# Antibody changes against a DUF86 domain-containing protein

The target, a DUF86 domain-containing protein: MNIKLVGSYYTKIVKSLKYLNYTYQRVLQLPVDPTQMSDPEKEVWDGFVTRFARSSDLFLSKFVKAYVRADDPAFDGSFRDHLNRAEKLRLIDSVDPWLEIRELRNVLVHEYSDSDLKNIFEKMIRYTPMVLDLEKRLAHASQGF

The starting antibody Fv, with heavy (HC) and light (LC) chains each numbered sequentially: VH: QVQLVQSGAEVKKPGASVKVSCKASGYTFTSSGASWVRQAPGQGLEWMGVIFPSGSTHYAQKLQGRVTMTTDTSTSTAYMELRSLRSDDTAVYYCARKDPSGKLVWGQGTTVTVSS VL: DIQMTQSPSSLSASVGDRVTITCRASEDIGKALSWYQQKPGKAPKLLIYAADYLQTGVPSRFSGSGSGTDFTLTISSLQPEDFATYYCQQGIYGPTFGQGTKLEIK

Structure prediction before any mutation:
Amino acid sequence: MNIKLVGSYYTKIVKSLKYLNYTYQRVLQLPVDPTQMSDPEKEVWDGFVTRFARSSDLFLSKFVKAYVRADDPAFDGSFRDHLNRAEKLRLIDSVDPWLEIRELRNVLVHEYSDSDLKNIFEKMIRYTPMVLDLEKRLAHASQGF
Amino acid sequence: QVQLVQSGAEVKKPGASVKVSCKASGYTFTSSGASWVRQAPGQGLEWMGVIFPSGSTHYAQKLQGRVTMTTDTSTSTAYMELRSLRSDDTAVYYCARKDPSGKLVWGQGTTVTVSS
Amino acid sequence: DIQMTQSPSSLSASVGDRVTITCRASEDIGKALSWYQQKPGKAPKLLIYAADYLQTGVPSRFSGSGSGTDFTLTISSLQPEDFATYYCQQGIYGPTFGQGTKLEIK
């Protein structure tokens, strides 16, 4: 049944990536420094941050687990163990960028200074192309072969 | 070059079983399983199932209970066994596996004819 | 199961023609769609994966497009070796193939 779960999470990720891309294109036209944002600009950034976190969480917390367990139903391990296995299965190219992406979602649950937020936002901008590429990468992994 | 070589054609009676082999050569598959697809005469392609490197299997619903897929990693060979054969199981049976680069490679096909 | 419906079922065309074959999925499959070419007596050959990515070694006259439920395979200038049957295939939950489109010489 893990192959069924892989497909289900793929379609959810694809839907989430459409929303992420829309907000991504908008924030590329805006300041990244919170001290330079108007209230409407902050609202757009909040949308982007939420979409980034949702898309990355669907992949990292759901798809990767389902994919690794489709290959090995008995697999059990840490989050890093799952990413290491995903790398060996060639689902991802490298573990370290994805560990950093996971840490970026902490912006939703912790308070940060404006300086720290600027740095987080810059990293999200840099990593978004890699998150958006999941539509293609996971389509290949979801061929059923 | 990676190649998949399947076992030869089979003629079987209804109720019998058939076991088709699919041997990889050129490279050792370490992270890839095998998928099986069949094609009845004059018809389209039908996915039968997949076996993952771990030995985990998923079969098409209509074949549940009649099909078993296995691998022998020491010989890089995948097997598909179909039991309780019926005349509508007459088809060409293909295996497909990914090569080390992720490219899908197909065997040459094995014709199985089920007739009384 | 996700049903894949190809259109047309068969098609006659001449060398040099632009050919379009469509595929509709019964559910949203994102870009998880592949196109295969099959010649008589031969195994299928992967042409396009992820809806619009050309497999290595496939001529650039082949292209794919679409996302969600509606997909298209295009051959921009038909060559003699392109007369074959074409299948779409979805890879989401339990792979399924379209019924095929036979492309014949006019």

All structures and effects on binding are computed predictions, not measurements.

## Mutant 1

LC Gly30 grazes target Tyr10 and Val14, and LC Gly91 skims target Ser142 to Gly144. Does changing LC glycine 30 to lysine and glycine 91 to tyrosine improve predicted recognition?

Result: No, it worsens sharply. No reliable pose emerges; one or both sites may lack room for a large side chain.

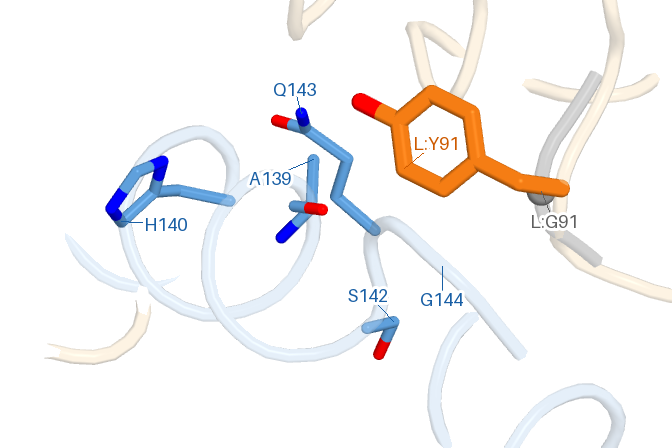
LC glycine 91 (gray) to tyrosine (orange), with target Ser142, Gln143 and Gly144 (blue). These views use one predicted model apiece and draw its polar contacts as dashes; the text counts only contacts that most of the models share.

## Mutant 2

LC Ala50 rests on target Lys136; LC Gln89 touches target Phe145 and hydrogen-bonds to the Gln143 backbone. True or false: changing LC alanine 50 to tryptophan and glutamine 89 to aspartate beats the baseline in predicted binding.

Result: False, it falls far short, with no dependable pose. Crowding or a buried charge could be responsible.

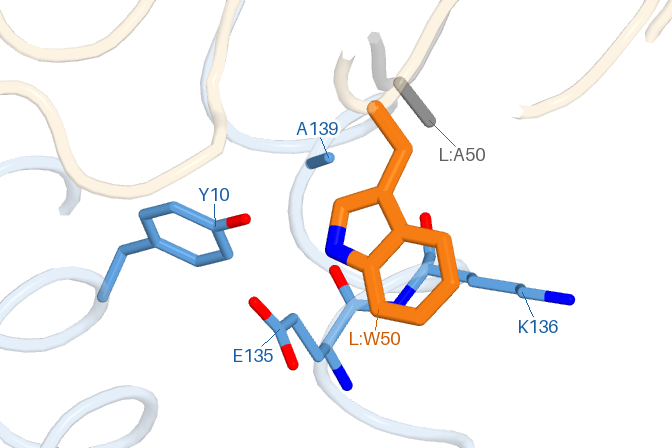
LC alanine 50 to tryptophan, with target Glu135, Lys136 and Ala139.

## Mutant 3

The HC Pro100 backbone hydrogen-bonds to target Arg90, and HC Gly102 brushes target His140. Is changing HC proline 100 and glycine 102 to tyrosine predicted to be better, worse or a tie?

Result: A tie, so the baseline stays. Both tyrosines lie against target Arg90, but the pose shifts and LC Lys31 loses its bond to target Tyr10. Gains and losses may cancel.

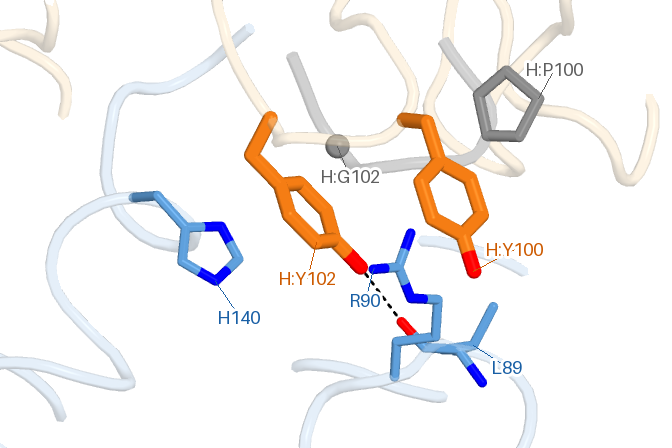
HC proline 100 and glycine 102 to tyrosine, with target Leu89, Arg90 and His140.

## Mutant 4

LC Ile29 grazes target Tyr10, and LC Tyr49 leans on target His140. With LC isoleucine 29 to lysine and tyrosine 49 to leucine, is predicted binding increased, decreased or unchanged?

Result: Greatly decreased, with no trustworthy pose. LC position 29 usually points inward to support its loop, so a charge may be disruptive.

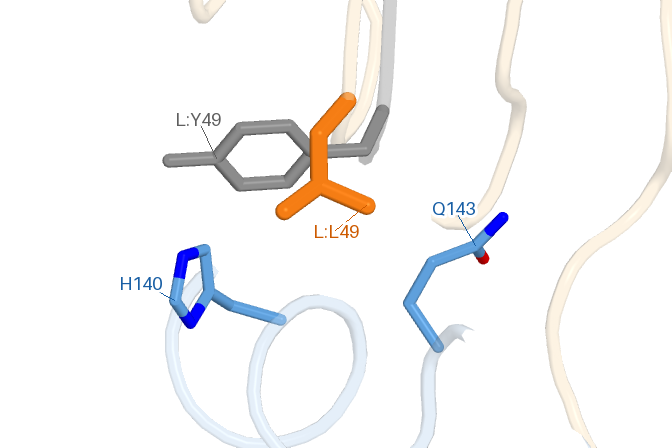
LC tyrosine 49 to leucine, with target His140 and Gln143.

## Mutant 5

LC Ala32 sits against target Tyr10 and Ala139; LC Tyr93 skims target Lys4 and Gly7. Does changing LC alanine 32 to valine and tyrosine 93 to arginine improve modelled recognition?

Result: No, it worsens greatly. The valine loses target Ala139, neighboring LC Lys31 loses its contacts, and the arginine meets target Lys4. Extra bulk or adjacent positive charges may be at fault.

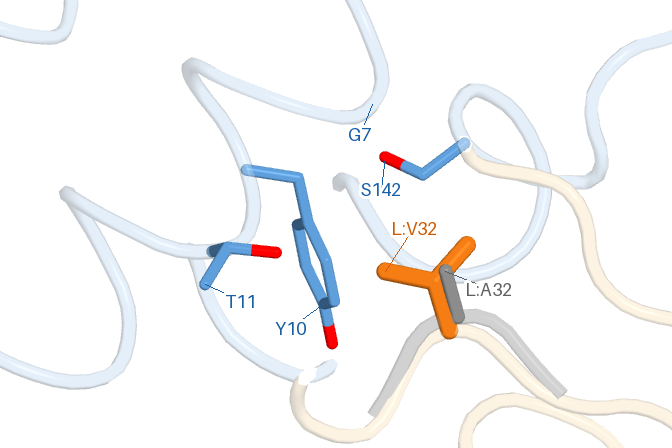
LC alanine 32 to valine, overlaid, with target Gly7, Tyr10 and Thr11.

## Mutant 6

HC Phe52 lies against target Ala70 and Asp71. True or false: HC phenylalanine 52 to tryptophan is expected to outperform the baseline.

Result: True, and it becomes the baseline. The larger ring also reaches target Tyr67, while HC Ser54 rearranges its hydrogen bonding to target Asp71. Broader coverage of this helix end probably helps.

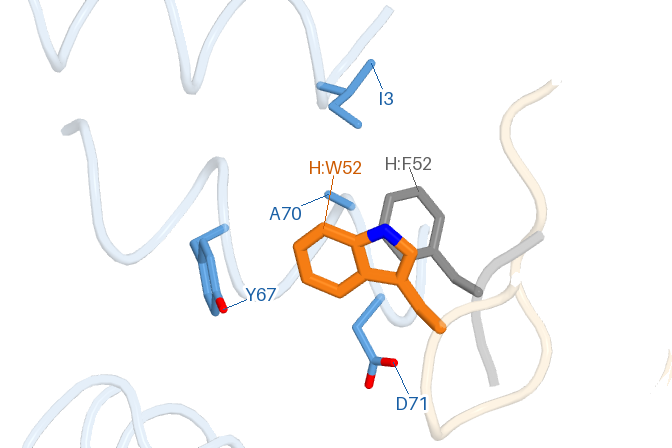
HC phenylalanine 52 to tryptophan, with target Tyr67, Ala70 and Asp71.

## Mutant 7

HC Trp52 covers target Tyr67, Ala70 and Asp71; LC Ile92 touches target Gly7 and Tyr10. Which prediction fits HC tryptophan 52 to phenylalanine with LC isoleucine 92 to phenylalanine: better, worse or tie?

Result: Worse. The pose shifts, HC Phe52 misses target Tyr67, and LC Phe92 moves to target Ser8 and Thr11. Undoing the tryptophan likely explains at least part of the loss.

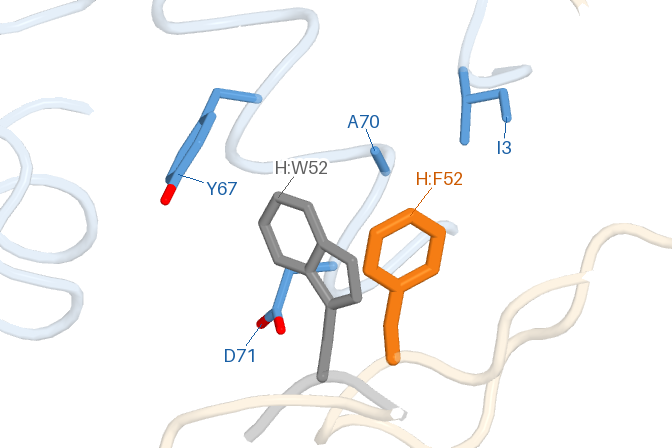
HC tryptophan 52 to phenylalanine, with target Ile3, Tyr67, Ala70 and Asp71.

## Mutant 8

HC Pro100 bonds through its backbone to target Arg90; LC Tyr49 contacts target Lys136 and His140. With HC proline 100 to tyrosine and LC tyrosine 49 to isoleucine, is computed binding increased, decreased or unchanged?

Result: Increased, and both changes join the baseline. The isoleucine keeps the same partners, the new tyrosine only grazes target Arg90, and LC Ser34 gains a hydrogen bond to target His140. A smaller side chain may let that helix settle, though neither change is tested alone.

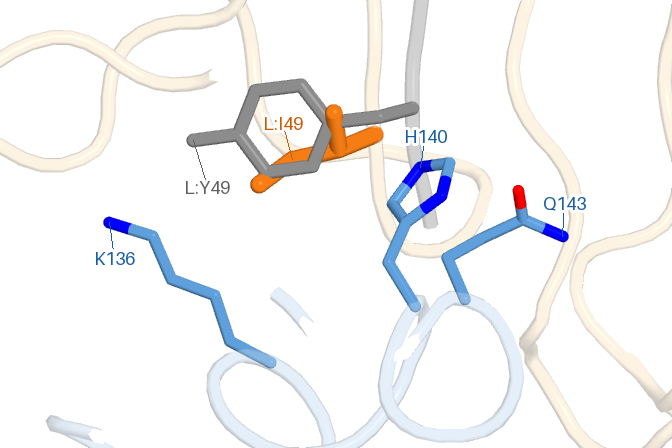
LC tyrosine 49 to isoleucine, with target Lys136, His140 and Gln143.

## Mutant 9

HC Ser54 hydrogen-bonds to target Asp71 and Arg85, LC Ile29 brushes target Tyr10 and Thr11, and LC Tyr93 rests on target Ile3 and Lys4. Does HC serine 54 to threonine, with LC isoleucine 29 and tyrosine 93 to phenylalanine, improve predicted recognition?

Result: No, it worsens. The pose shifts, the threonine misses target Arg85, and LC Asp28 loses its salt bridge to target Lys15. These lost polar contacts may contribute.

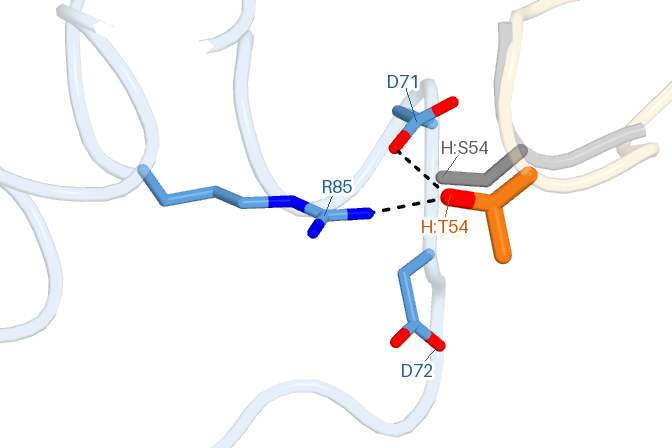
HC serine 54 to threonine, with target Asp71, Asp72 and Arg85.

## Mutant 10

HC Ser54 bonds to target Asp71 and Arg85, LC Asp28 pairs with target Lys15, and LC Ile92 contacts target Gly7 and Ser142. True or false: HC serine 54 to isoleucine, LC aspartate 28 to asparagine and LC isoleucine 92 to lysine together raise predicted binding.

Result: False, it drops steeply. The antibody docks differently, with HC Ile54 on target Thr11, Val14 and Lys15. Removing a hydroxyl and altering charges probably undermines the earlier fit.

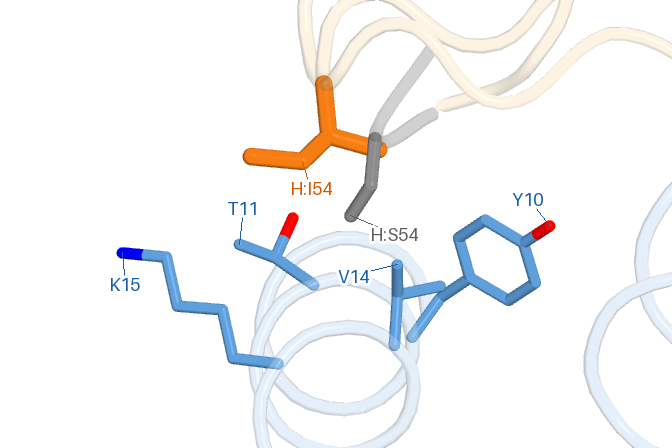
HC serine 54 to isoleucine, overlaid, with target Thr11, Val14 and Lys15.

## Mutant 11

HC Ser54 still engages target Asp71 and Arg85, and LC Ile92 target Gly7 and Ser142. Is HC serine 54 to alanine with LC isoleucine 92 to phenylalanine modelled as better, worse or a tie?

Result: Far worse. The alanine keeps target Asp71 but not Arg85, and LC positions 91 and 92 lose their backbone bonds to target Ser142. The ring may displace this loop.

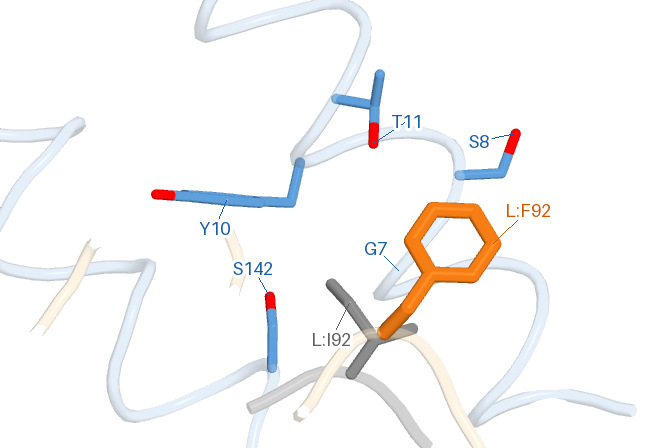
LC isoleucine 92 to phenylalanine, with target Gly7, Ser8 and Ser142.

## Mutant 12

HC Ser101 has no consistent partner, while LC Ile29 and Gly30 skim the target helix around Tyr10. With HC serine 101 to valine, LC isoleucine 29 to aspartate and LC glycine 30 to leucine, does expected binding rise, fall or hold?

Result: It falls sharply, leaving no reliable pose. Adding charge or replacing the glycine may distort the LC loop.

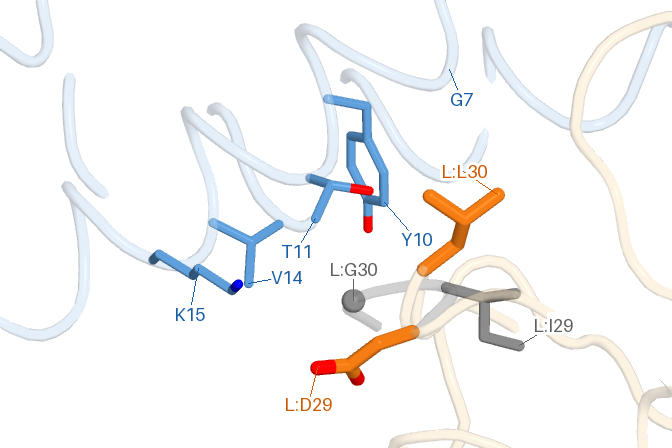
LC isoleucine 29 to aspartate and glycine 30 to leucine, with target Tyr10, Thr11 and Val14.

## Mutant 13

LC Ala32 touches target Tyr10 and Ala139, and the LC Gly91 backbone bonds to target Ser142. Does changing LC alanine 32 to tyrosine and glycine 91 to threonine improve computed recognition?

Result: No, it is much poorer, and the pose is uncertain. These small residues probably allow a close approach that larger ones block.

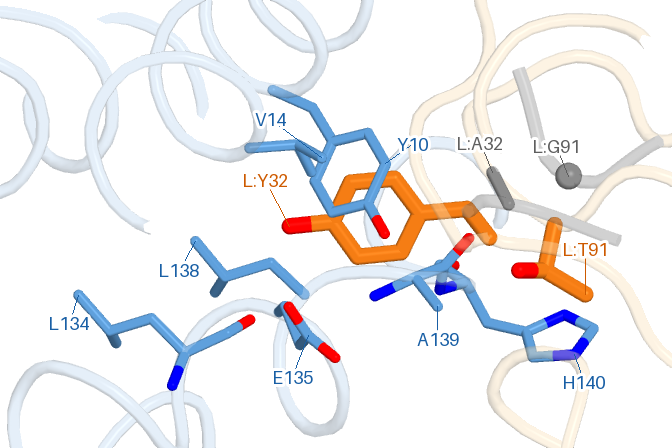
LC alanine 32 to tyrosine and glycine 91 to threonine, overlaid, with target Tyr10, Leu138 and Ala139.

## Mutant 14

HC Trp52 spans a target patch including Tyr67, Asp71 and Gly144; HC Pro53 touches target Leu89, and HC Ser56 bonds to target Asp71. True or false: HC tryptophan 52 to phenylalanine, with HC proline 53 and serine 56 to threonine, is predicted to beat the baseline.

Result: False, it trails by a wide margin. In a shifted pose, the phenylalanine keeps only target Ala70 and Asp71, and HC Thr53 leaves target Leu89. Less packing and a looser loop may both matter.

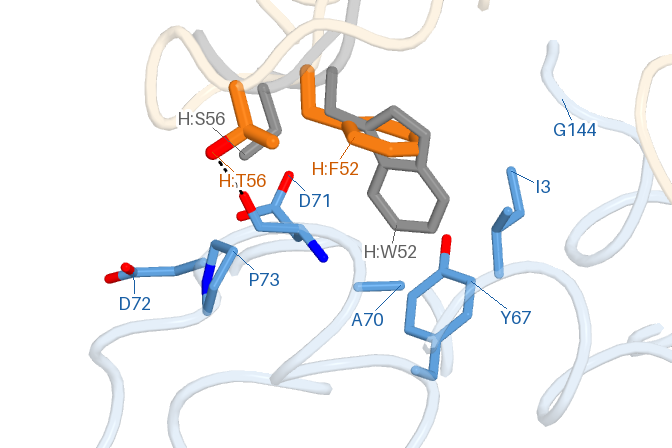
HC tryptophan 52 to phenylalanine and serine 56 to threonine, with target Tyr67, Asp71 and Pro73.

## Mutant 15

HC Ser35 touches target Phe145, HC Ser54 bonds to target Asp71 and Arg85, and HC Gly102 lacks a stable partner. Is changing HC serine 35 to asparagine, serine 54 to alanine and glycine 102 to aspartate predicted to be better, worse or a tie?

Result: Better, and all three enter the baseline. The asparagine hydrogen-bonds to the target Gln143 backbone, the alanine keeps target Asp71, and the aspartate grazes target Arg90. New backbone bonds, HC Gly33 to target Gly144 and LC Gly91 to target Ala141, suggest a better-held tail, though no single change can be credited.

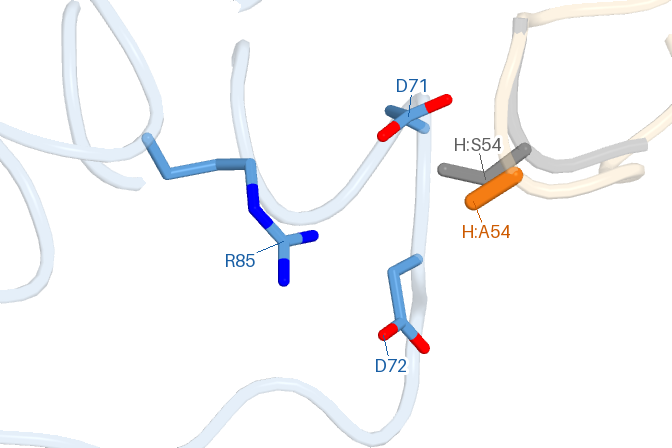
HC serine 54 to alanine, with target Asp71, Asp72 and Arg85.

## Mutant 16

HC Asn35 bonds to target Gln143, HC Asp99 brushes target Arg90, and LC Tyr53 bonds to target Glu135 and touches Lys136. With HC asparagine 35 to aspartate, HC aspartate 99 to glycine and LC tyrosine 53 to leucine, is predicted binding increased, decreased or unchanged?

Result: Greatly decreased. HC Asp35 switches to target Gly144 and Phe145, while target Glu135 loses both its hydrogen bond to the tyrosine and its salt bridge with LC Lys31. Removing the amide and hydroxyl donors is a plausible cause.

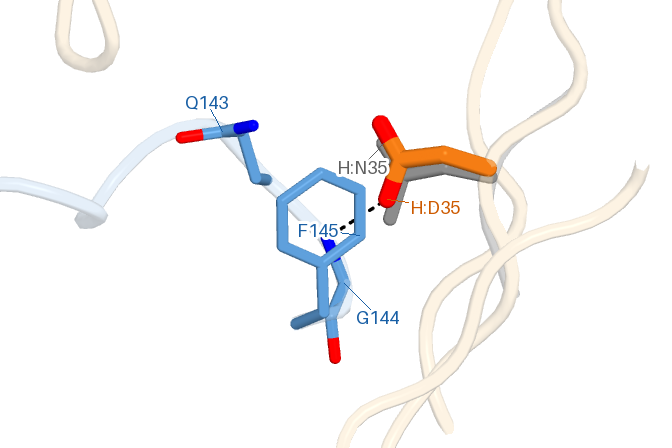
HC asparagine 35 to aspartate, with target Gln143, Gly144 and Phe145.

## What the predictions favor

Mutant 15 is the best design, predicted to bind far better than the start. It carries HC Asn35, Trp52, Ala54, Tyr100 and Asp102, plus LC Ile49.

Its sequence: VH: QVQLVQSGAEVKKPGASVKVSCKASGYTFTSSGANWVRQAPGQGLEWMGVIWPAGSTHYAQKLQGRVTMTTDTSTSTAYMELRSLRSDDTAVYYCARKDYSDKLVWGQGTTVTVSS VL: DIQMTQSPSSLSASVGDRVTITCRASEDIGKALSWYQQKPGKAPKLLIIAADYLQTGVPSRFSGSGSGTDFTLTISSLQPEDFATYYCQQGIYGPTFGQGTKLEIK

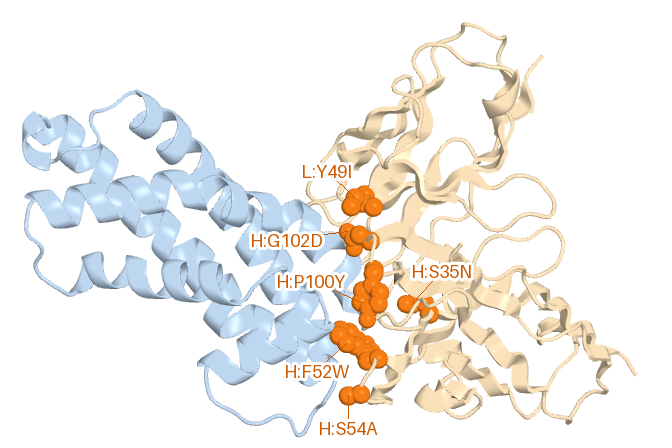
The final complex, with the target pale blue, the binder pale orange and changed side chains as orange spheres.

On the heavy chain, the predictions favor tryptophan at position 52 against target Tyr67, Ala70 and Asp71, the only gain traced to a single change. The best design also has an amide at HC 35 for the target Gln143 backbone and a small residue at HC 54 beside target Asp71. HC Lys98 and Leu104 cradle target Phe145, and HC Tyr100 meets target Arg90.

On the light chain, they favor small Gly30, Ala32, Ala50 and Gly91 near the target helices, isoleucine at positions 49 and 92 for packing, and Lys31 and Tyr53 as polar partners for target Glu135. They disfavor bulk at those small sites, charge at LC 29 and phenylalanine at LC 92, although each warning rests on changes made in combination.